The target is GDP-mannose pyrophosphatase from Coprothermobacter, possibly a single domain of it: MFKGKFLELELIQEKYEVVRRPAAVGALVYWCSQEKIVMVKHKRPAVNDWVWEIVAGIVEPGESLINAVEREVMEEVGLTVKSVVGLGSFYPTPGYSDEVIHLFYVEADNSKLNRNDTDEDLEPFALKIEDVWKLEHKDMKTLLSLYLSKAKGLLKNMNNG

The starting design is a 63-residue minibinder: GKVKRTAEEVIADYPELSDRTVEVLLNAEEIFVYTDEETGYPRAEVFPRDVGGEPMTVIIRLN

A model of the two together, with the target as the first chain:
């Protein structure tokens, strides 16, 4: 079938067309010293659009999920992770892909945002949580992470500013 | 493995922890400290005392 750098198309049981994907992590990042959520605005070629997202990336071979989160947060927004809370594991599109994404709420810090050593077309932004809710969200993992974090009470102290 | 600790013991062992991290530790019902095999970083697995519903675990980097 097709084997690319980032996905593989496979026919299973001589019937089902399946996209094989590595596991991924997603992180809703709270920047502690600035009391803001850090989002990325990501240019996605598949939809030819800029999409508001949480930090996300592929888990590397031999890499634990926590270490993948720490690496992706540093690479995409330049913050050092201090704590991580699991939000769950999900199939983004089980109708044709085996991708699993592991979602986390993350508290992190540094003196400023930075985009380090990524070949992705993205820009980091620090926003008050009230402004994050007002964004035009088209990314399901981002909305899911926001609502799961809210349900766990992780966002309540940010709203009392 | 993981070793059970009190919040006070962890705070004494890691004096550079932020005030926010110290607050999480002091509000914990149980704390287990371990070394992450991949990085060698000391970590705490923290079970908060009262989170109002579903159980939650916090993983803290101690260094």
């Amino acid at each position: 079938m097709f084997k690319g750098k980032f996905l593989e198309l496979e026919l299973i049981q001589e019937k089902y067309e399946v996209v094989r994907r590595p596991a991924a992590v997603g992180a809703l990042v709270y920047w502690c010293s600035q009391e803001k959520i850090v989002m990325v605005k990501h240019k996605r070629p598949a939809v030819n659009d800029w999409v508001w997202e949480i930090v996300a990336g592929i888990v590397e071979p031999g890499e634990s999920l926590i270490n993948a989160v720490e690496r992706e947060v540093m690479e995409e927004v330049g913050l050092t992770v201090k704590s991580v809370v699991g939000l769950g594991s999900f199939y983004p599109t089980p109708g044709y892909s085996d991708e699993v994404i592991h979602l986390f709420y993350v508290e992190a810090d540094n003196s400023k945002l930075n985009r380090n050593d990524t070949d992705e077309d993205l820009e980091p932004f620090a926003l008050k949580i009230e402004d994050v809710w007002k964004l035009e969200h088209k990314d399901m993992k981002t909305l899911l992470s926001l609502y799961l974090s809210k349900a766990k009470g992780l966002l309540k102290n940010m709203n009392n500013g | 493995g993981k070793v059970k600790r009190t919040a006070e013991e962890v705070i004494a062992d890691y004096p550079e922890l932020s005030d926010r991290t110290v607050e999480v530790l002091l509000n914990a019902e149980e704390i287990f400290v371990y070394t992450d095999e991949e990085t060698g970083y000391p970590r705490a697995e923290v079970f908060p005392r009262d989170v109002g519903g579903e159980p939650m675990t916090v993983i803290i980097r101690l260094n």

The binder's third strand pairs with a target strand, its Ile59 and Arg61 forming backbone hydrogen bonds with target Val84 and Lys82. Alongside, binder Met56 and Val58 cover target Val85, with Met56 also reaching target Lys152 and Leu154. Binder Asp36, Glu38 and Arg43 meet a polar patch formed by target Ser64, Asn67 and Glu70, while salt bridges join binder Arg20 to target Glu107 and binder Glu54 to target Lys152. All structures and binding effects described here are computed, and only experiments could confirm them. Each trial makes one or more swaps in the incumbent, the best design so far.

## Trial 1: position 60

The swap p.Ile60Asp puts a charge in the binder's third strand, where isoleucine only grazes target Lys82 and Ser83. Predicted binding is greatly reduced, and the starting design stays. No reliable complex emerges. Aspartate is poorly suited to strands, and losing the hydrophobic side chain may unsettle the segment that pairs with the target.

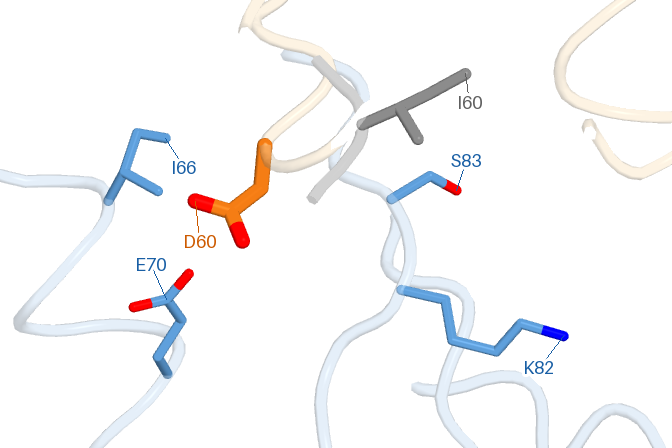
The swap p.Ile60Asp with target Ile66, Glu70, Lys82 and Ser83; in close-ups the old side chain is gray, the new one orange and target residues blue. These views use one predicted model apiece and draw its polar contacts as dashes; the discussion ignores those that don't recur across predictions.

## Trial 2: positions 41 and 54

In p.Tyr41Glu/p.Glu54Gln, the second-strand tyrosine lightly touches target Glu70, and the third-strand glutamate pairs with target Lys152. The calculation disfavors the combination, which is dropped. Neither new residue holds a steady target contact. The lost salt bridge could be responsible, as could a negative charge placed near Glu70.

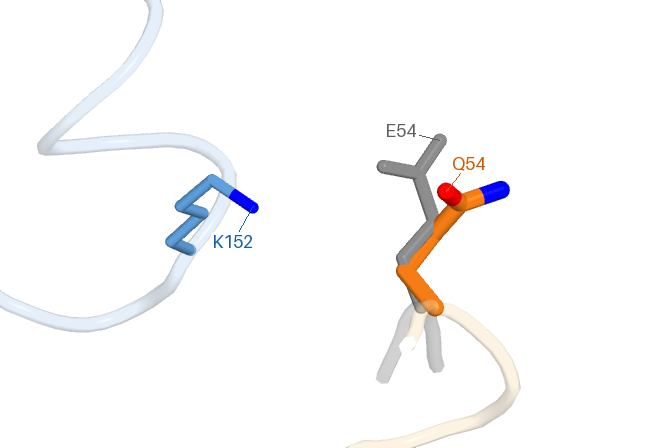
The swap p.Glu54Gln beside target Lys152.

## Trial 3: positions 39 and 51

Two binder loop residues change in p.Thr39Ser/p.Val51Pro. The threonine brushes target Asn67, and the valine has no lasting target contact. Predicted binding is improved, making this the incumbent. The contacts remain as they were and offer no explanation, although proline might help by restricting the loop's shape.

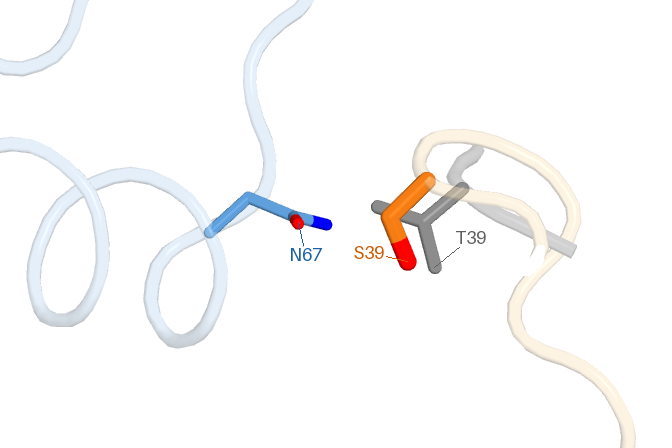
The swap p.Thr39Ser near target Asn67.

## Trial 4: positions 58 and 61

The pair p.Val58Ala/p.Arg61Gln alters the third strand, where valine rests on target Val85 and arginine bonds, backbone to backbone, with target Lys82. It is predicted to be very harmful and is discarded. The binder can no longer be placed with confidence. Alanine offers less hydrophobic surface, while glutamine could in principle keep the backbone bond, but the two effects are not separated.

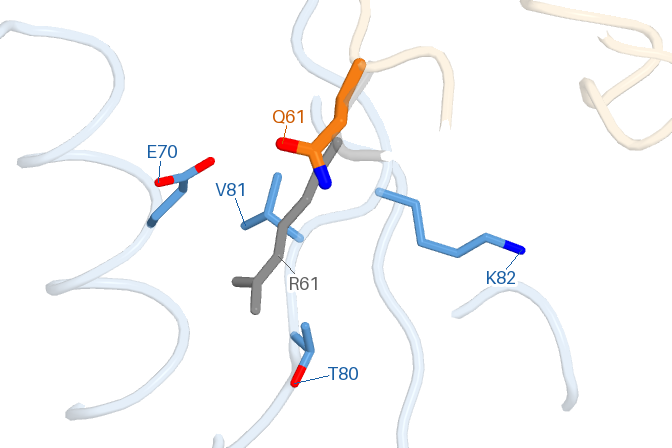
The swap p.Arg61Gln with target Glu70, Thr80, Val81 and Lys82.

## Trial 5: positions 38 and 59

In p.Glu38Tyr/p.Ile59Val, the outgoing loop glutamate hydrogen-bonds to target Ser64 and Asn67, close to the like charge of target Glu63. The isoleucine pairs through its backbone with target Val84. Predicted binding is reduced, so the incumbent stands. Binder Val59 keeps the pairing and touches target Ile66, but Tyr38 merely leans on Asn67, and binder Asp36 loses its bond to that residue. The missing hydrogen bonds probably outweigh any relief from charge repulsion.

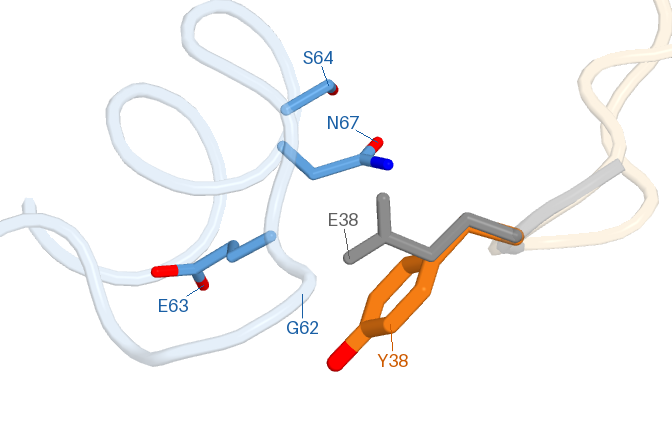
The swap p.Glu38Tyr among target Gly62, Glu63, Ser64 and Asn67.

## Trial 6: positions 20 and 38

The swaps p.Arg20Asp/p.Glu38Pro replace a second-helix arginine that lies against target Tyr30 and forms a salt bridge with target Glu107, along with the glutamate bonded to target Ser64 and Asn67. The calculation strongly disfavors them, and neither is kept. No dependable binding arrangement is found. Aspartate may repel Glu107, and proline's side chain cannot supply the glutamate's hydrogen bonds.

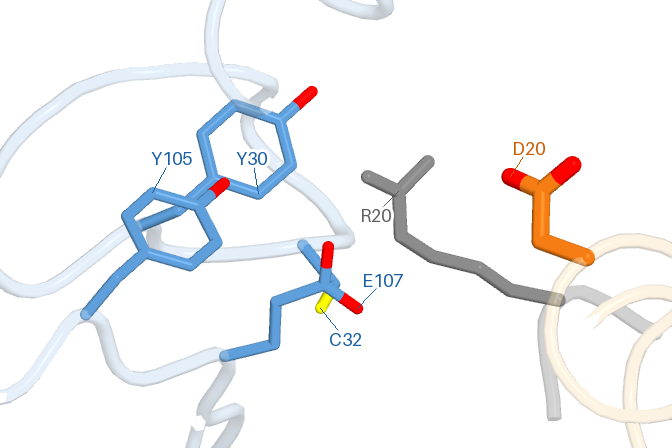
The swap p.Arg20Asp with target Tyr30, Cys32, Tyr105 and Glu107.

## Trial 7: positions 38 and 58

With p.Glu38Asp/p.Val58Ala, the side chain bonded to target Ser64 and Asn67 and the one covering target Val85 both shorten. The pair is predicted to be harmful and is set aside. Binder Asp38 bonds only to Asn67, Ala58 scarcely reaches target Val84 and Val85, and binder Asp36 loses its bond to Asn67. Binder Asp50 and Pro51 gain contacts around target Lys152, apparently too little to offset the shorter reach.

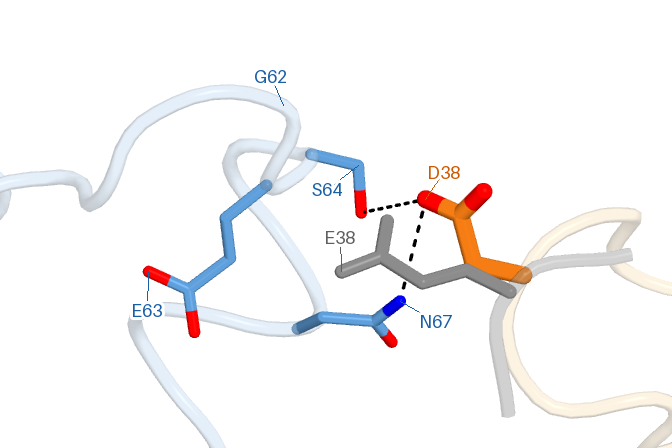
The swap p.Glu38Asp with target Gly62, Glu63, Ser64 and Asn67.

## Trial 8: position 36

The swap p.Asp36Glu adds a methylene group to the first-strand residue that hydrogen-bonds to target Asn67. Predicted binding is sharply reduced, and aspartate is retained. The modelled complex is too uncertain to yield contacts. Since the charge is the same, this position probably depends on the exact placement of its carboxylate.

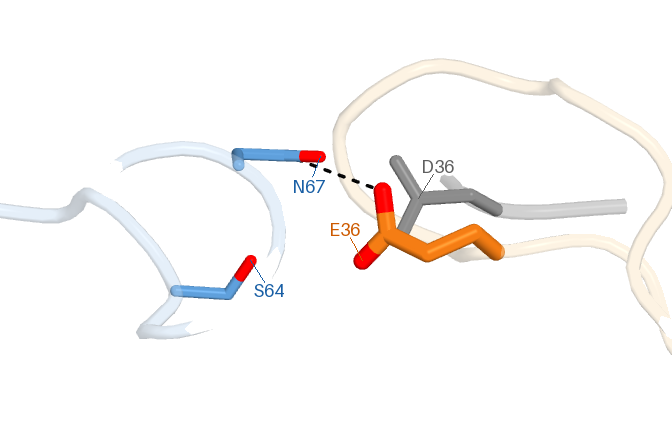
The swap p.Asp36Glu beside target Ser64 and Asn67.

## Trial 9: positions 59 and 60

Adjacent third-strand residues change in p.Ile59Met/p.Ile60Tyr. The first pairs with the backbone of target Val84, and the second skims target Lys82 and Ser83. This variant is heavily disfavored by the calculation and goes no further. It has no trustworthy docked position. Replacing two beta-branched residues may weaken the strand, or tyrosine may be too bulky.

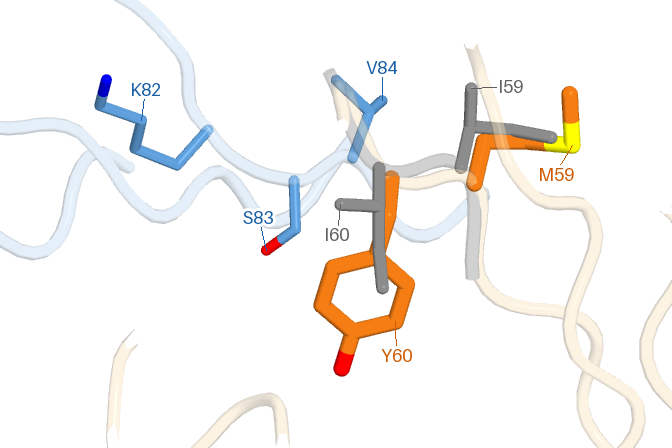
The swaps p.Ile59Met/p.Ile60Tyr opposite target Lys82, Ser83 and Val84.

## Trial 10: positions 39 and 59

The pair p.Ser39Thr/p.Ile59Asn restores threonine where serine brushes target Asn67 and makes the binder's partner for target Val84 polar. Predicted binding is essentially unchanged, and the incumbent remains. Binder Thr39 still brushes Asn67, while Asn59 keeps the backbone bond and touches target Ile66; binder Arg43 loses its bond to Asn67. The tolerance suggests that position 59 acts mainly through its backbone.

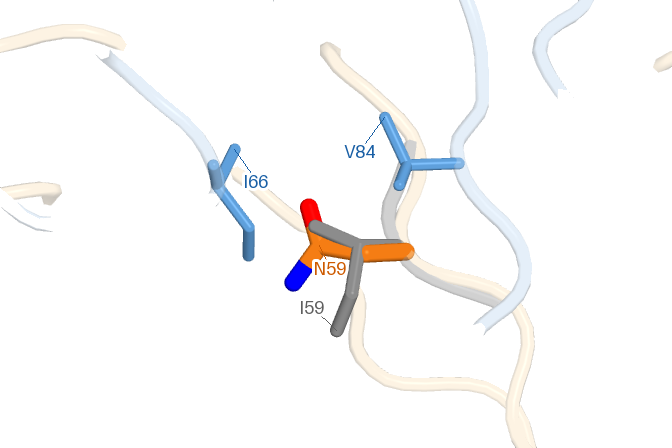
The swap p.Ile59Asn with target Ile66 and Val84.

## Trial 11: positions 23 and 24

The swaps p.Glu23Asp/p.Val24Thr fall in the binder's second helix, at residues with no steady target contact. They are predicted to be helpful, and both are carried forward. The new residues also stay clear of the target, so contacts do not explain the gain. An effect on how the helix sits is possible.

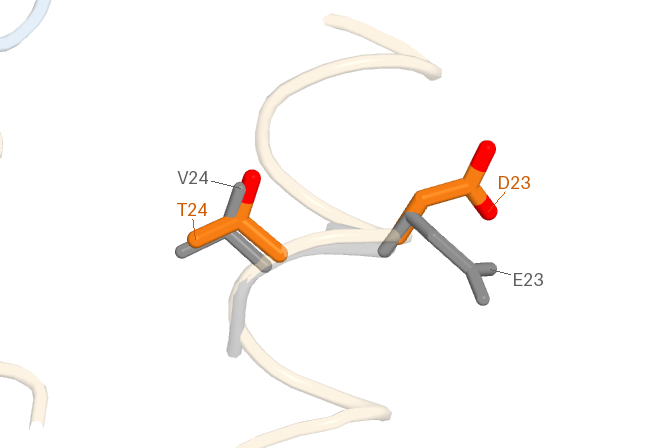
The swaps p.Glu23Asp/p.Val24Thr, with no target residue near enough to draw.

## Trial 12: position 60

In p.Ile60Thr, a smaller, polar, still beta-branched residue replaces the isoleucine that grazes target Lys82 and Ser83. The calculation disfavors it, and isoleucine stays. Threonine hydrogen-bonds to the Lys82 backbone and rests on Ser83, but binder Arg20, Arg43 and Met56 lose packing against target Glu107, Ile66 and Leu154, respectively. Together with the aspartate and tyrosine variants, this suggests that isoleucine's shape and hydrophobicity support the binder's overall fit.

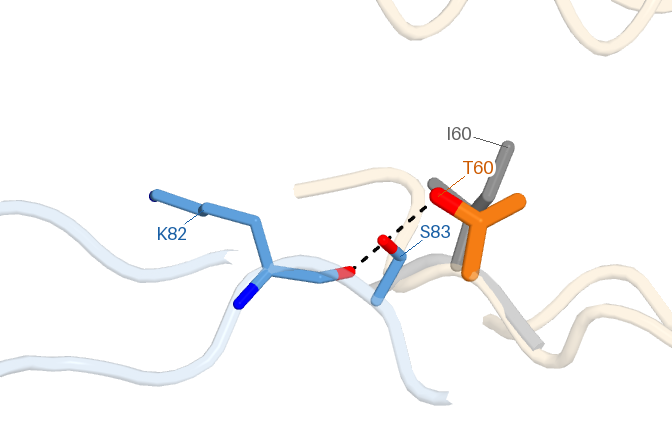
The swap p.Ile60Thr next to target Lys82 and Ser83.

## Trial 13: positions 21 and 48

The pair p.Thr21Asn/p.Pro48Leu changes residues in the second helix and second strand, neither in regular contact with the target. Predicted binding is greatly improved, and the variant becomes the incumbent. Binder Asn21 hydrogen-bonds to the backbone of target Lys82. Leu48 makes no steady contact, but nearby binder Asp50 settles against target Lys152, and Pro51 against target Lys152 and Gly153. Asparagine's longer reach, a backbone freed from proline, or both may account for the gain.

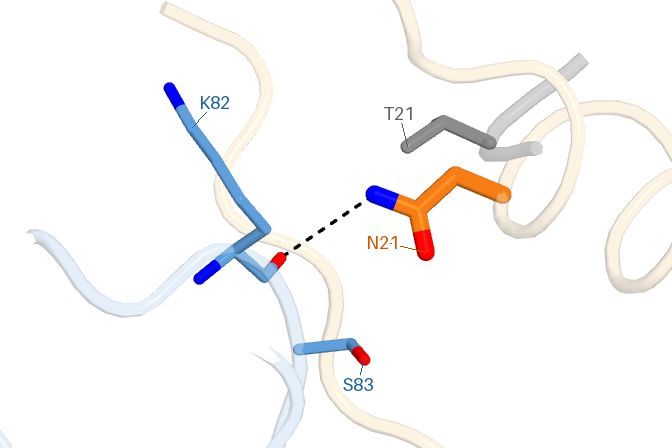
The swap p.Thr21Asn with target Lys82 and Ser83.

## Trial 14: position 20

The swap p.Arg20Tyr replaces an arginine that now lies against target Tyr30, Glu107 and Met158, with a salt bridge to Glu107 and a hydrogen bond to the Met158 backbone. It is predicted to be harmful and is not adopted. Tyrosine contacts target Tyr30, Glu107 and Lys156 but makes neither polar link, suggesting that packing alone cannot replace the positive charge.

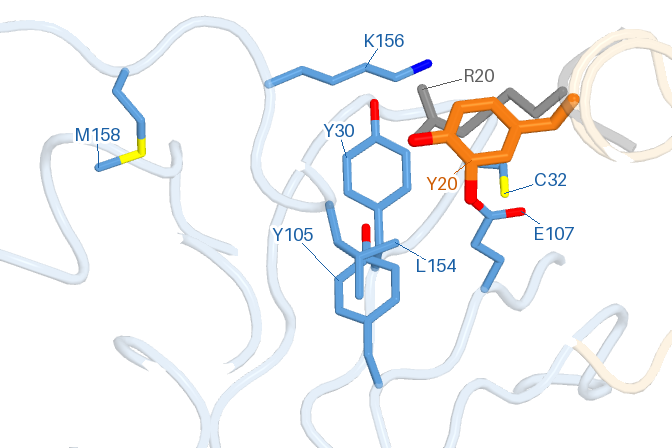
The swap p.Arg20Tyr among target residues including Tyr30, Glu107, Lys156 and Met158.

## Trial 15: position 47

With p.Phe47Pro, proline replaces a second-strand phenylalanine that has no persistent target contact. The calculation favors the swap, which joins the incumbent. Proline does not engage the target either, but binder Asp50 gains a salt bridge to target Lys152. Although proline often disrupts strands, here it may hold the following residues in a useful orientation.

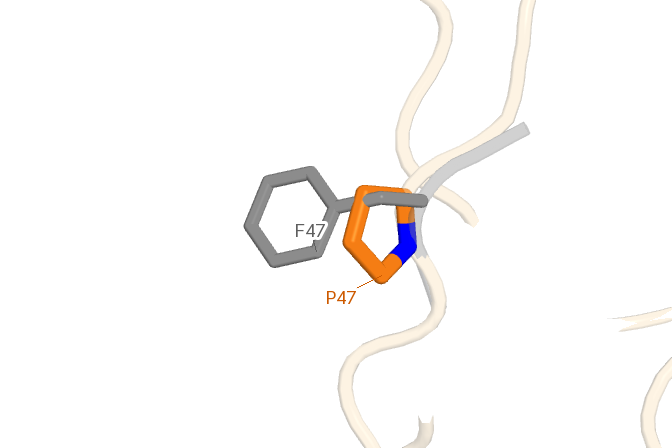
The swap p.Phe47Pro, with no target residue within drawing distance.

## Trial 16: positions 20 and 21

In p.Arg20Leu/p.Asn21His, the outgoing arginine contacts target Tyr30 and Cys32 and pairs with target Glu107, while the asparagine bonds to the backbone of target Lys82. Predicted binding is greatly reduced, and both swaps are rejected. Binder Leu20 touches only Glu107. His21 lies against target Lys82 and Ser83 and hydrogen-bonds to Ser83 and Glu107. The third strand also gains packing, though binder Glu38 loses contact with target Glu63. The additions seemingly cannot replace the salt bridge and the bond to the Lys82 backbone.

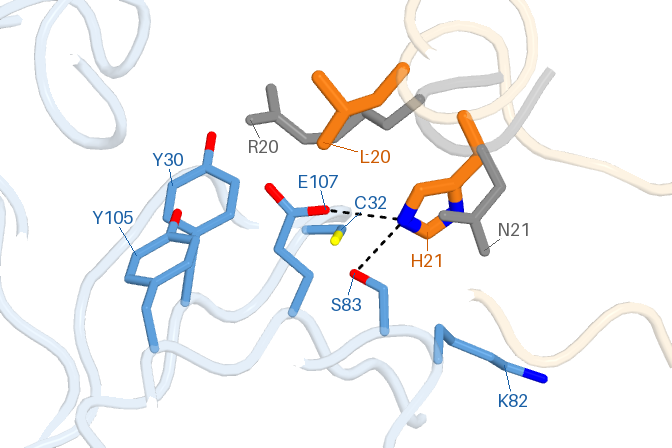
The swaps p.Arg20Leu/p.Asn21His with target Tyr30, Cys32, Lys82, Ser83, Tyr105 and Glu107.

## Trial 17: positions 36 and 51

The pair p.Asp36Ser/p.Pro51Tyr changes the aspartate bonded to target Asn67 and the loop proline resting on target Lys152 and Gly153. It is disfavored by the calculation, leaving the incumbent in place. Binder Tyr51 keeps that packing and adds a backbone bond with Lys152, but Ser36 has no steady contact and binder Arg43 loses its bond to Asn67. The weakened polar network is a plausible cause, though losing proline's rigidity may contribute.

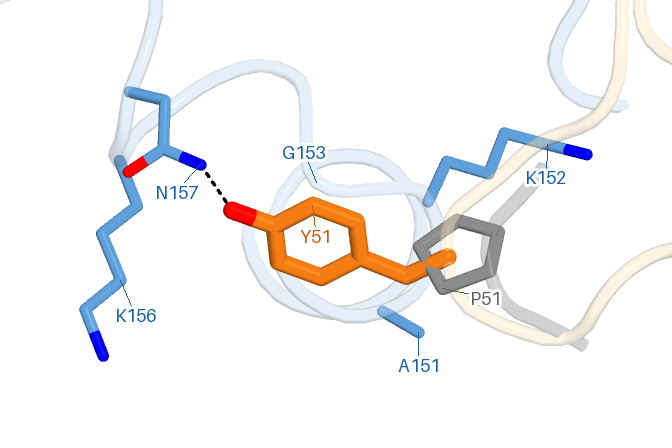
The swap p.Pro51Tyr near target Ala151, Lys152, Gly153, Lys156 and Asn157.

## What the target asks of a binder

The best design overall is the incumbent from trial 15: GKVKRTAEEVIADYPELSDRNVDTLLNAEEIFVYTDEESGYPRAEVPLRDPGGEPMTVIIRLN

It carries p.Thr21Asn/p.Glu23Asp/p.Val24Thr/p.Thr39Ser/p.Phe47Pro/p.Pro48Leu/p.Val51Pro. Its predicted binding is greatly improved over the start, and its interface is modelled with confidence.

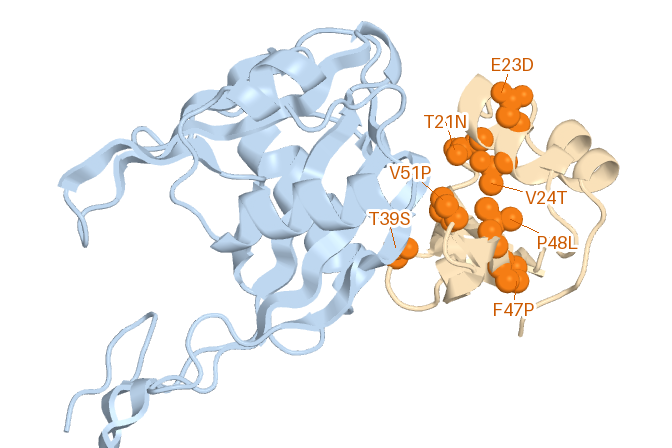
The final complex, with the target pale blue, the binder pale orange and side chains that differ from the start as orange spheres.

The predictions favor a binder strand whose backbone at positions 59 and 61 pairs with target Val84 and Lys82, with hydrophobic binder Met56 and Val58 covering target Val85. Binder position 59 allows some variation, whereas position 60 prefers isoleucine to every alternative tried. Around target Ser64, Asn67 and Glu70, the favored arrangement keeps binder Asp36, Glu38 and Arg43, and the length of each acid appears to matter as well as its charge.

Elsewhere the calculation prefers a positive arginine at binder position 20 facing target Glu107, an asparagine at 21 reaching the target Lys82 backbone, and binder Asp50 and Pro51 against target Lys152. Asp50 ultimately supplies the salt bridge to that lysine first made by binder Glu54. Every retained swap lies at a position that had little or no target contact beforehand. The predictions therefore favor adjusting the surroundings of the established interface, while avoiding loss of the charge at 20, resized acids at 36 and 38, or changes that strip hydrophobic side chains from 58 and 60.